# Reading a minibinder interface on a SitI3 family protein

The target is a SitI3 family protein from Archangiaceae, possibly a single domain of it.

Target sequence: MSLDYEFCVASDSDPQDVLNLVMAELGLTVKISRSADGNYEDVVGPGFLAYAYSMPSPVRMLYKESLDIEPKLAVHFTLSYDPVPGEWQKAVASMLRGVLAVVREEQGDAVLVFNGDYVLLLRREGHLVLDGNSGLWNPERLSLVAMPYTLEKLPTM

Starting binder, 64 residues: NRLIIKLIKYVIEIFFNYPISKELQERFEEILEARDKKSPREFHKELIKFLKELEKEVEKKRKR

A model of the two together, with the target as the first chain:
Amino acid sequence: MSLDYEFCVASDSDPQDVLNLVMAELGLTVKISRSADGNYEDVVGPGFLAYAYSMPSPVRMLYKESLDIEPKLAVHFTLSYDPVPGEWQKAVASMLRGVLAVVREEQGDAVLVFNGDYVLLLRREGHLVLDGNSGLWNPERLSLVAMPYTLEKLPTM
Amino acid sequence: NRLIIKLIKYVIEIFFNYPISKELQERFEEILEARDKKSPREFHKELIKFLKELEKEVEKKRKR
């Protein structure tokens, strides 16, 4: 079973620059290249694979309809389920550090969605809301946020 | 996966509202038929690539 997280942000930045920011927060310098057939190349992080892409309009419109935001680029994270709890928790924390670095650096609307269903983070019109129901945001992870936020029940996609 | 289901519905609506080529329609069917044979990550990448091509065709049909 794979664990997939989609981080999206309304930004005019190159998606590769955003992924570079994620990886730099984790102390990594990466070269991102695209194959000749236009496939997105994976970047290896601590316990996850990630790739960035510009969002086609059908995807953007679904976020508009579901959450009243229109992000323009995304970073897709894939984490492997690991029965050793500490390793999975470290991978999640690393992903969140990278995501939050982008949220701090970019001003636009943003969202983090788990498995295409559950909204874990939503910034709309400058207001950052973290999901209070899933258990993702424990005190240790909340300490990573370092900006104003509220904890609320967020809608599903 | 609610997002995937909604994307599929949205694509079908586009097929009904725009004269999308048969080649592109057949490619979408192939992507869906192969879904269970691919990892979720590979499926996602192929779907995004398809949606970008669909976007281009829709944009051409809207500019008259």
């Amino acid at each position: 079973m794979s664990l997939d997280y989609e981080f999206c942000v309304a930004s005019d930045s190159d998606p590769q620059d955003v992924l570079n920011l994620v990886m730099a927060e984790l102390g990594l310098t990466v070269k991102i290249s695209r194959s000749a057939d236009g496939n997105y190349e994976d970047v290896v992080g601590p316990g996850f694979l990630a790739y960035a892409y510009s969002m086609p309009s059908p995807v953007r419109m679904l976020y508009k309809e579901s959450l009243d935001i229109e992000p323009k680029l995304a970073v897709h994270f894939t984490l492997s389920y690991d029965p050793v709890p500490g390793e999975w928790q470290k991978a999640v924390a690393s992903m969140l550090r990278g995501v939050l670095a982008v949220v701090r650096e970019e001003q636009g609307d943003a969202v983090l969605v788990f498995n295409g269903d559950y909204v874990l983070l939503l910034r709309r019109e400058g207001h950052l809301v973290l999901d209070g129901n899933s258990g993702l945001w424990n005190p240790e992870r909340l300490s990573l946020v370092a900006m104003p936020y509220t904890l609320e029940k967020l809608p599903t996609m | 996966n609610r997002l995937i289901i909604k994307l599929i519905k949205y694509v079908i609506e586009i097929f009904f509202n725009y004269p999308i080529s048969k080649e592109l329609q057949e490619r979408f069917e192939e992507i869906l038929e192969a879904r269970d044979k691919k990892s979720p990550r590979e499926f996602h990448k192929e779907l995004i690539k398809f949606l970008k091509e669909l976007e281009k065709e829709v944009e051409k049909k809207r500019k008259r």

The target's site spans a strand surface bearing Tyr51, Tyr53 and His76, a helical stretch from Ser57 to Glu65, and loops containing Asp37, Tyr40 and Asn115, with Asp117 nearby. The binder approaches with its first and third helices.

Every complex here is modeled, and every binding outcome is a prediction, not a measurement. Each round alters the incumbent, the best design so far.

## Round 1

What follows from changing the binder's leucine 7 to tryptophan in helix 1 and isoleucine 48 to methionine in helix 3?

Predicted affinity is much lower. Trp7 loses the target's Pro58, while Met48 trades the target's Tyr40 and Pro56 for Val59. Hydrogen bonds near the binder's N-terminus also vanish, suggesting that the new shapes fit poorly.

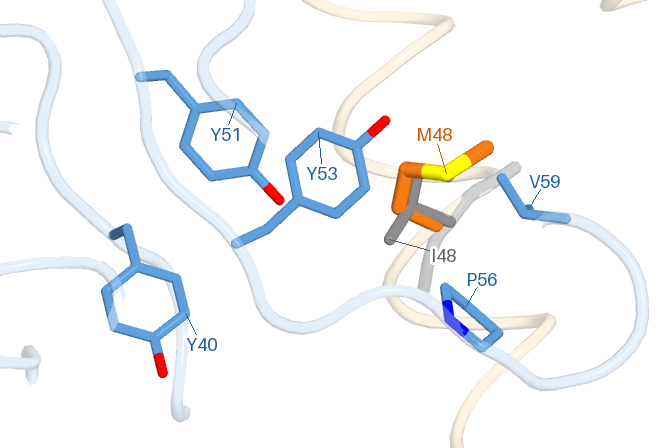
Isoleucine 48 to methionine, with the old side chain gray, the new one orange, and target residues including Tyr40, Tyr53 and Val59 blue. Dashes in these pictures mark polar contacts in a single prediction; the text goes by what most predictions agree on, which may be fewer bonds.

## Round 2

How does the binder fare with asparagine 1 to histidine in the opening loop and lysine 49 to aspartate in helix 3?

Its predicted affinity falls sharply. His1 merely grazes the target's Asn115, whose backbone Asn1 bonded. Asp49 exchanges a hydrogen bond to the target's Asp37 backbone for one to Tyr40, apparently displacing the binder's Lys52 from that partner.

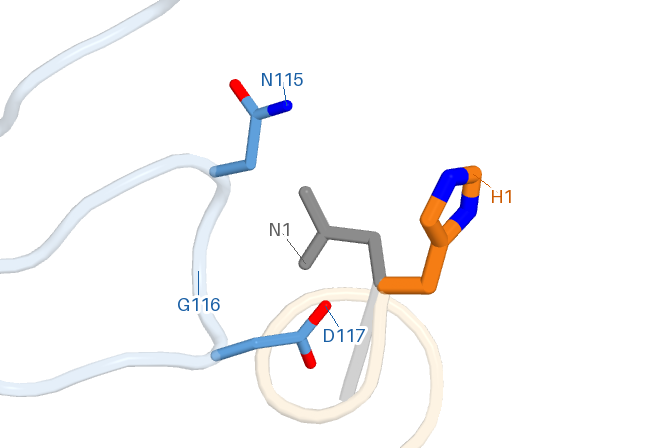
Asparagine 1 to histidine beside target Asn115, Gly116 and Asp117.

## Round 3

What do lysine 45 to proline and leucine 51 to isoleucine, both in helix 3, do?

They leave predicted affinity far lower. Pro45 touches the target's Tyr40 and Tyr51 but lacks lysine's salt bridge to Asp42. Ile51 still meets the target's Pro56 and Pro58. Proline disrupts helices, making it the likelier culprit.

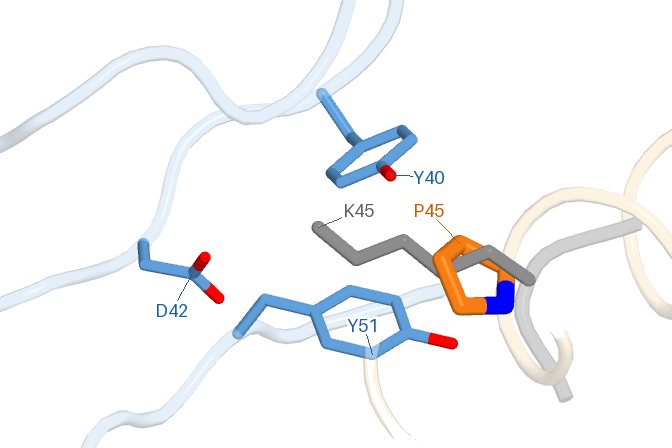
Lysine 45 to proline near target Tyr40, Asp42 and Tyr51.

## Round 4

What happens with lysine 6 to serine in helix 1 and lysine 45 to valine?

Predicted affinity drops steeply. Ser6 keeps the target's Leu62 but loses hydrogen bonds to Ser66 and Met157. Val45 rests against the target's Tyr40 and Tyr51 without bridging to Asp42. Serine's short reach or valine's poor helix propensity could be responsible.

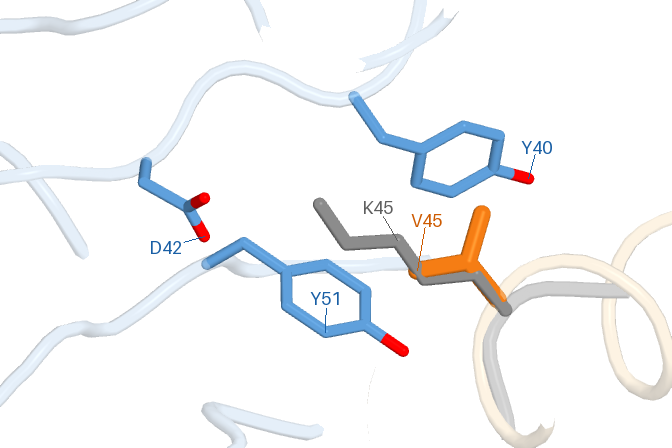
Lysine 45 to valine with target Tyr40, Asp42 and Tyr51.

## Round 5

How does glutamate 55 to valine, in helix 3, compare?

Predicted affinity is lower. A hydrogen bond to the target's Ser57 backbone and a salt bridge to Arg60 give way to contact with Pro58. This spot may prefer an acidic side chain, though the binder also loses distant N-terminal hydrogen bonds.

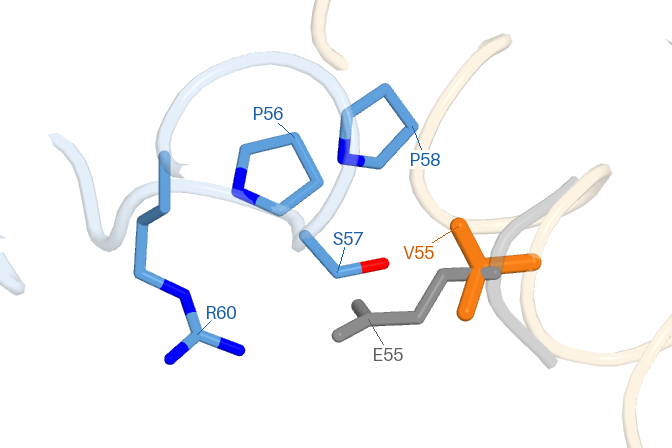
Glutamate 55 to valine beside target Ser57, Pro58 and Arg60.

## Round 6

What comes of asparagine 1 to tyrosine with leucine 51 to methionine?

The pair has much lower predicted affinity. Tyr1 gives up the bond to the target's Asn115 backbone and bonds to Glu6 and His76. Met51 adds the target's Val59 to Pro56 and Pro58. These richer contacts do not explain the decline.

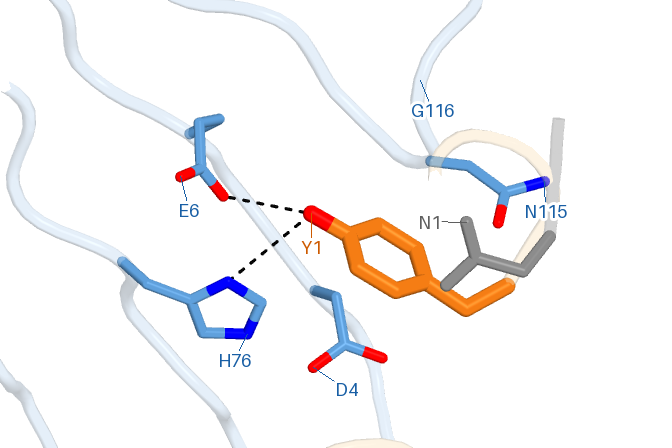
Asparagine 1 to tyrosine near target Glu6, His76 and Asn115, with the old binder overlaid on the new pose.

## Round 7

What is the effect of tyrosine 10 to arginine in helix 1?

Predicted affinity is higher, and this design becomes the incumbent. Arg10 preserves contact with the target's Pro58 and adds a salt bridge to Glu65. Its long stem and positive tip plausibly suit a nonpolar patch with an acidic rim. The binder's Arg2 also gains a salt bridge to the target's Asp117.

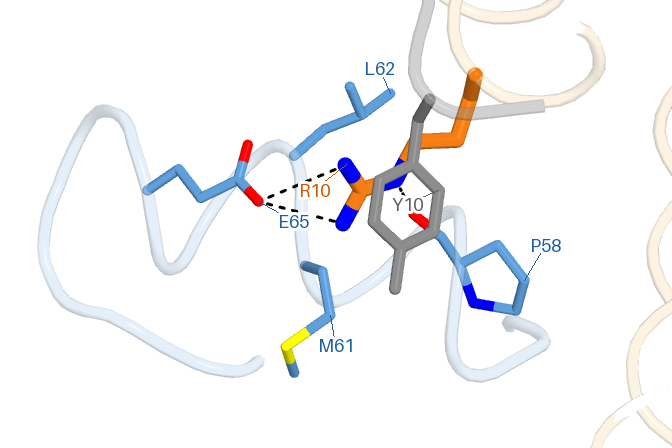
Tyrosine 10 to arginine beside target Pro58 and Glu65.

## Round 8

Where do lysine 6 to asparagine and, in helix 3, histidine 44 to arginine lead?

To far lower predicted affinity. Asn6 loses lysine's links to the target's Gly116, Asp117 and Met157. Arg44 gains a salt bridge to the target's Glu6 but leaves Tyr53. As in round 4, shortening position 6 may be costly.

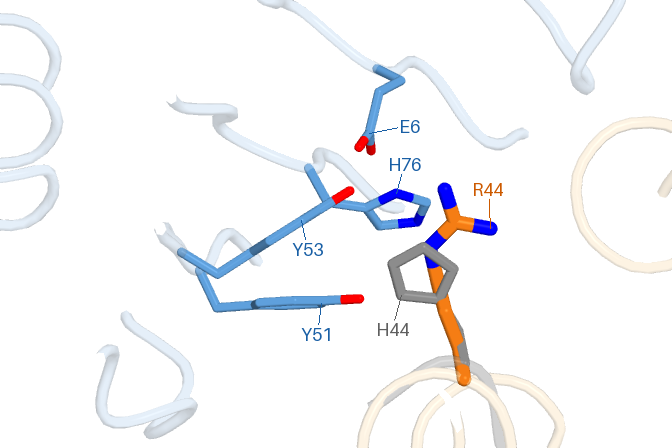
Histidine 44 to arginine among target Glu6, Tyr51, Tyr53 and His76.

## Round 9

What about leucine 7 to arginine with arginine 10 to tyrosine?

Predicted affinity is greatly reduced. The binder shifts, Arg7 moves from the target's Val59 to Leu62 and Met157, and Tyr10 finds no lasting partner. Salt bridges to the target's Glu65 and from the binder's Arg2 disappear. Arginine at 7 seems no substitute for arginine at 10.

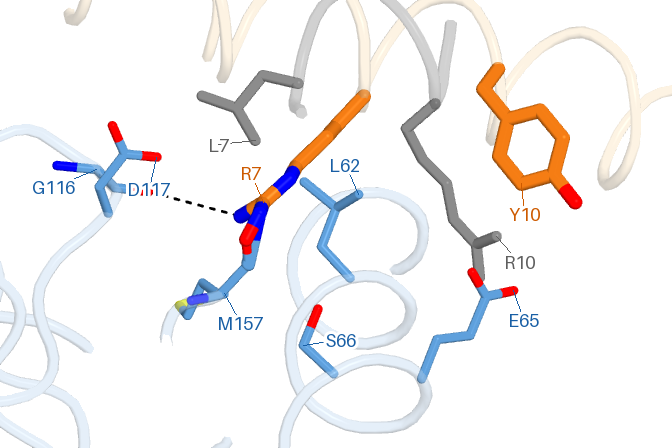
Leucine 7 to arginine and arginine 10 to tyrosine near target Leu62, Glu65 and Met157, with the old binder overlaid on the new pose.

## Round 10

How do isoleucine 14 to lysine in helix 1 and glutamate 55 to aspartate perform?

Predicted affinity goes down. Both positions lose the target's Pro58, leaving Lys14 without a stable partner, though Asp55 still bonds to the target's Ser57 backbone. Removing nonpolar cover from the proline may be the cost.

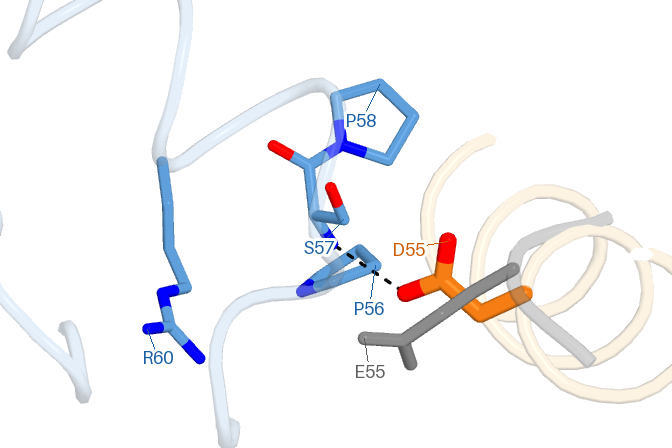
Glutamate 55 to aspartate beside target Pro56, Ser57 and Pro58.

## Round 11

What results from arginine 2 to asparagine in helix 1 and arginine 41 to lysine in helix 3?

Lower predicted affinity results. Asn2 replaces the salt bridge to the target's Asp117 with a hydrogen bond. Lys41 still bridges to the target's Asp42 but loses Thr78. Arginine's charge may matter at the first position, its breadth at the second.

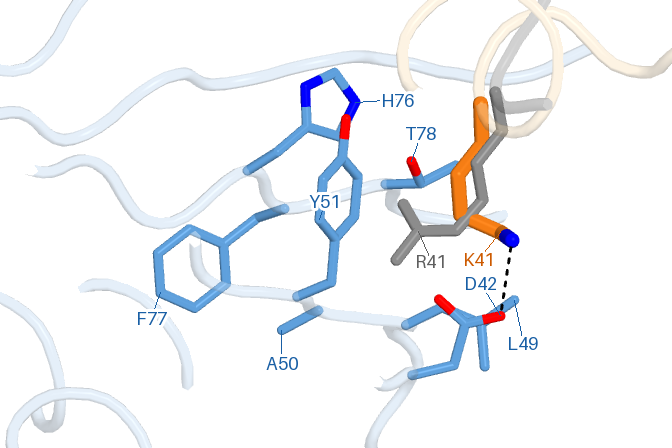
Arginine 41 to lysine near target Asp42, Leu49, Tyr51 and Thr78.

## Round 12

What if isoleucine 48 to tyrosine accompanies lysine 49 to tyrosine?

Predicted affinity is far lower, and the binder's placement is too uncertain to assign contacts. Previously Ile48 lay against the target's Tyr53, and Lys49 skimmed Asp37. Crowding by the rings is one possible cause.

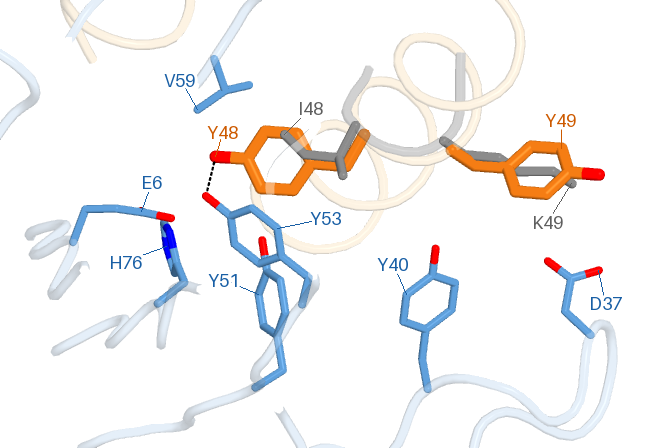
Isoleucine 48 to tyrosine and lysine 49 to tyrosine, with target Asp37, Tyr40 and Tyr53.

## Round 13

What follows from leucine 3 to methionine in helix 1 with leucine 51 to isoleucine?

Predicted affinity rises, and the incumbent takes both replacements. Position 3 moves from the target's Glu6 to Gly116, and Ile51 adds the target's Pro56 to Pro58 and Val59. Better nonpolar fit is plausible, though neither replacement is tested alone. Ile51's presence here strengthens the suspicion of proline in round 3.

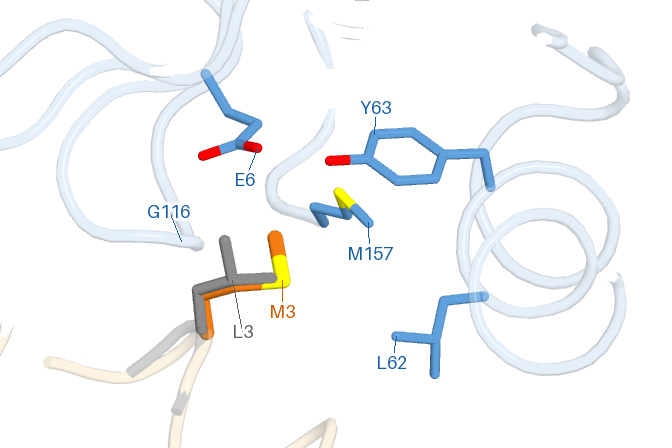
Leucine 3 to methionine near target Glu6, Gly116 and Met157.

## Round 14

How does the binder respond to lysine 45 to leucine with glutamate 55 to aspartate?

With higher predicted affinity, so both carry forward. Leu45 gives up polar bonds to the target's Tyr40 and Asp42 and lies across Tyr51 and Tyr53. Asp55 trades the target's Pro56 and Ser57 for Pro58. The Asp42 bridge from position 45 thus looks dispensable. Unlike proline and valine, leucine favors helices and reaches Tyr53, which may explain the difference, although Asp55 could contribute.

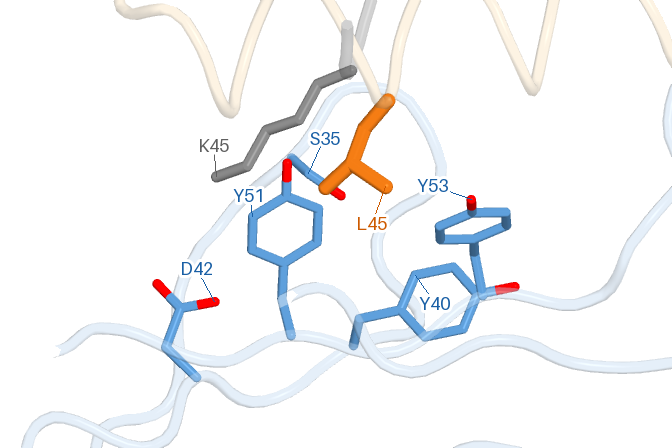
Lysine 45 to leucine beside target Asp42, Tyr51 and Tyr53.

## Round 15

What do arginine 41 to tyrosine and isoleucine 51 to valine bring?

They bring much lower predicted affinity. Tyr41 touches more of the target's strands but only hydrogen-bonds to Asp42, where arginine formed a salt bridge. The smaller Val51 loses the target's Val59. Either loss could outweigh the added contact.

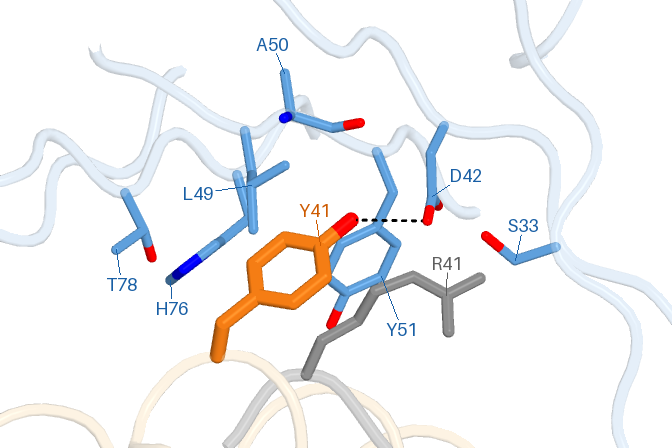
Arginine 41 to tyrosine among target Asp42, Leu49, Tyr51 and His76.

## Round 16

What happens with lysine 49 to arginine and lysine 52 to glutamine in helix 3?

Predicted affinity is essentially unchanged, and the incumbent stays. Arg49 gains a salt bridge to the target's Asp37, while Gln52 keeps Pro56 but loses the hydrogen bond to Ser54. The effects may cancel, or both may be small.

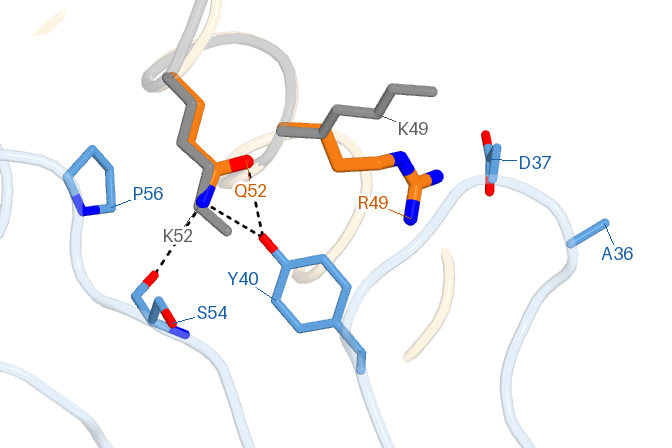
Lysine 49 to arginine and lysine 52 to glutamine near target Asp37, Ser54 and Pro56.

## Round 17

How do arginine 2 to proline and, in helix 3, glutamate 46 to valine compare?

Predicted affinity is lower. Pro2 touches the target's Asn115 but forfeits the Asp117 salt bridge. Position 46 only brushes the target before and after, so the lost bridge is the likelier cause.

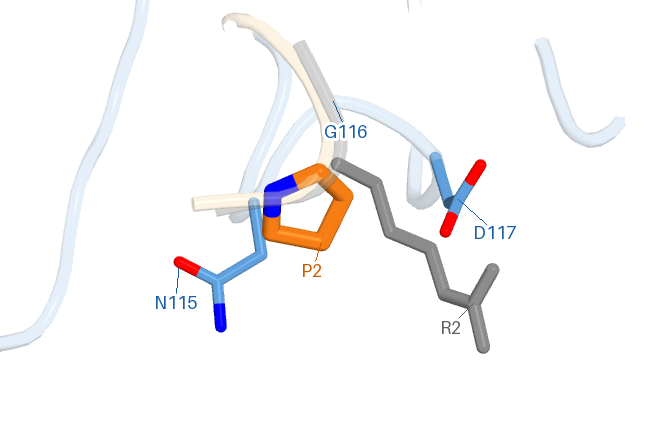
Arginine 2 to proline beside target Asn115, Gly116 and Asp117.

## What this target wants

The best design comes from round 14 and carries Met3, Arg10, Leu45, Ile51 and Asp55. Its predicted affinity is far higher than the starting binder's, and its interface is modeled with confidence.

Final sequence: NRMIIKLIKRVIEIFFNYPISKELQERFEEILEARDKKSPREFHLELIKFIKELDKEVEKKRKR

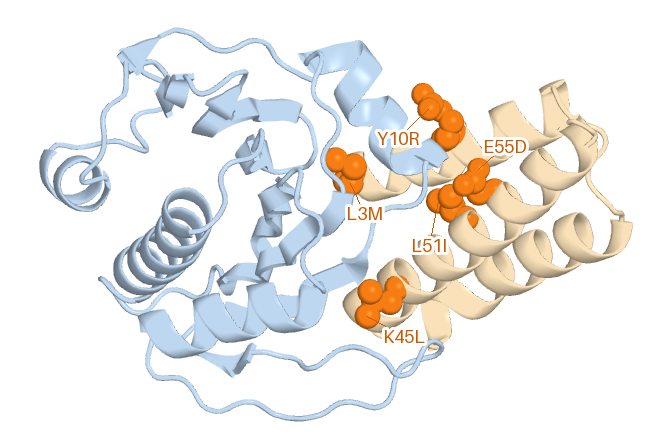
The final complex, with the target pale blue, the binder pale orange and the changed side chains as orange spheres.

The predictions favor long, positive side chains facing the target's acids: binder Arg2 and Lys6 at Asp117, Arg10 at Glu65, and Arg41 at Asp42. Only Arg10 shows a gain in isolation.

Between these, they favor moderately sized nonpolar residues. Binder Leu7, Ile14 and Ile51 cover the target's Pro56 to Val59, and Met3 meets Gly116 and Met157. Binder Leu45 and Ile48, alongside His44, cover the target's Tyr51 and Tyr53. Acidic residues fare better than valine at binder position 55.

With the caution that these were tested in pairs, the predictions disfavor large rings at binder positions 1, 7 and 48, short side chains at 6, proline or valine at 45, and giving up arginine at 2 or 41.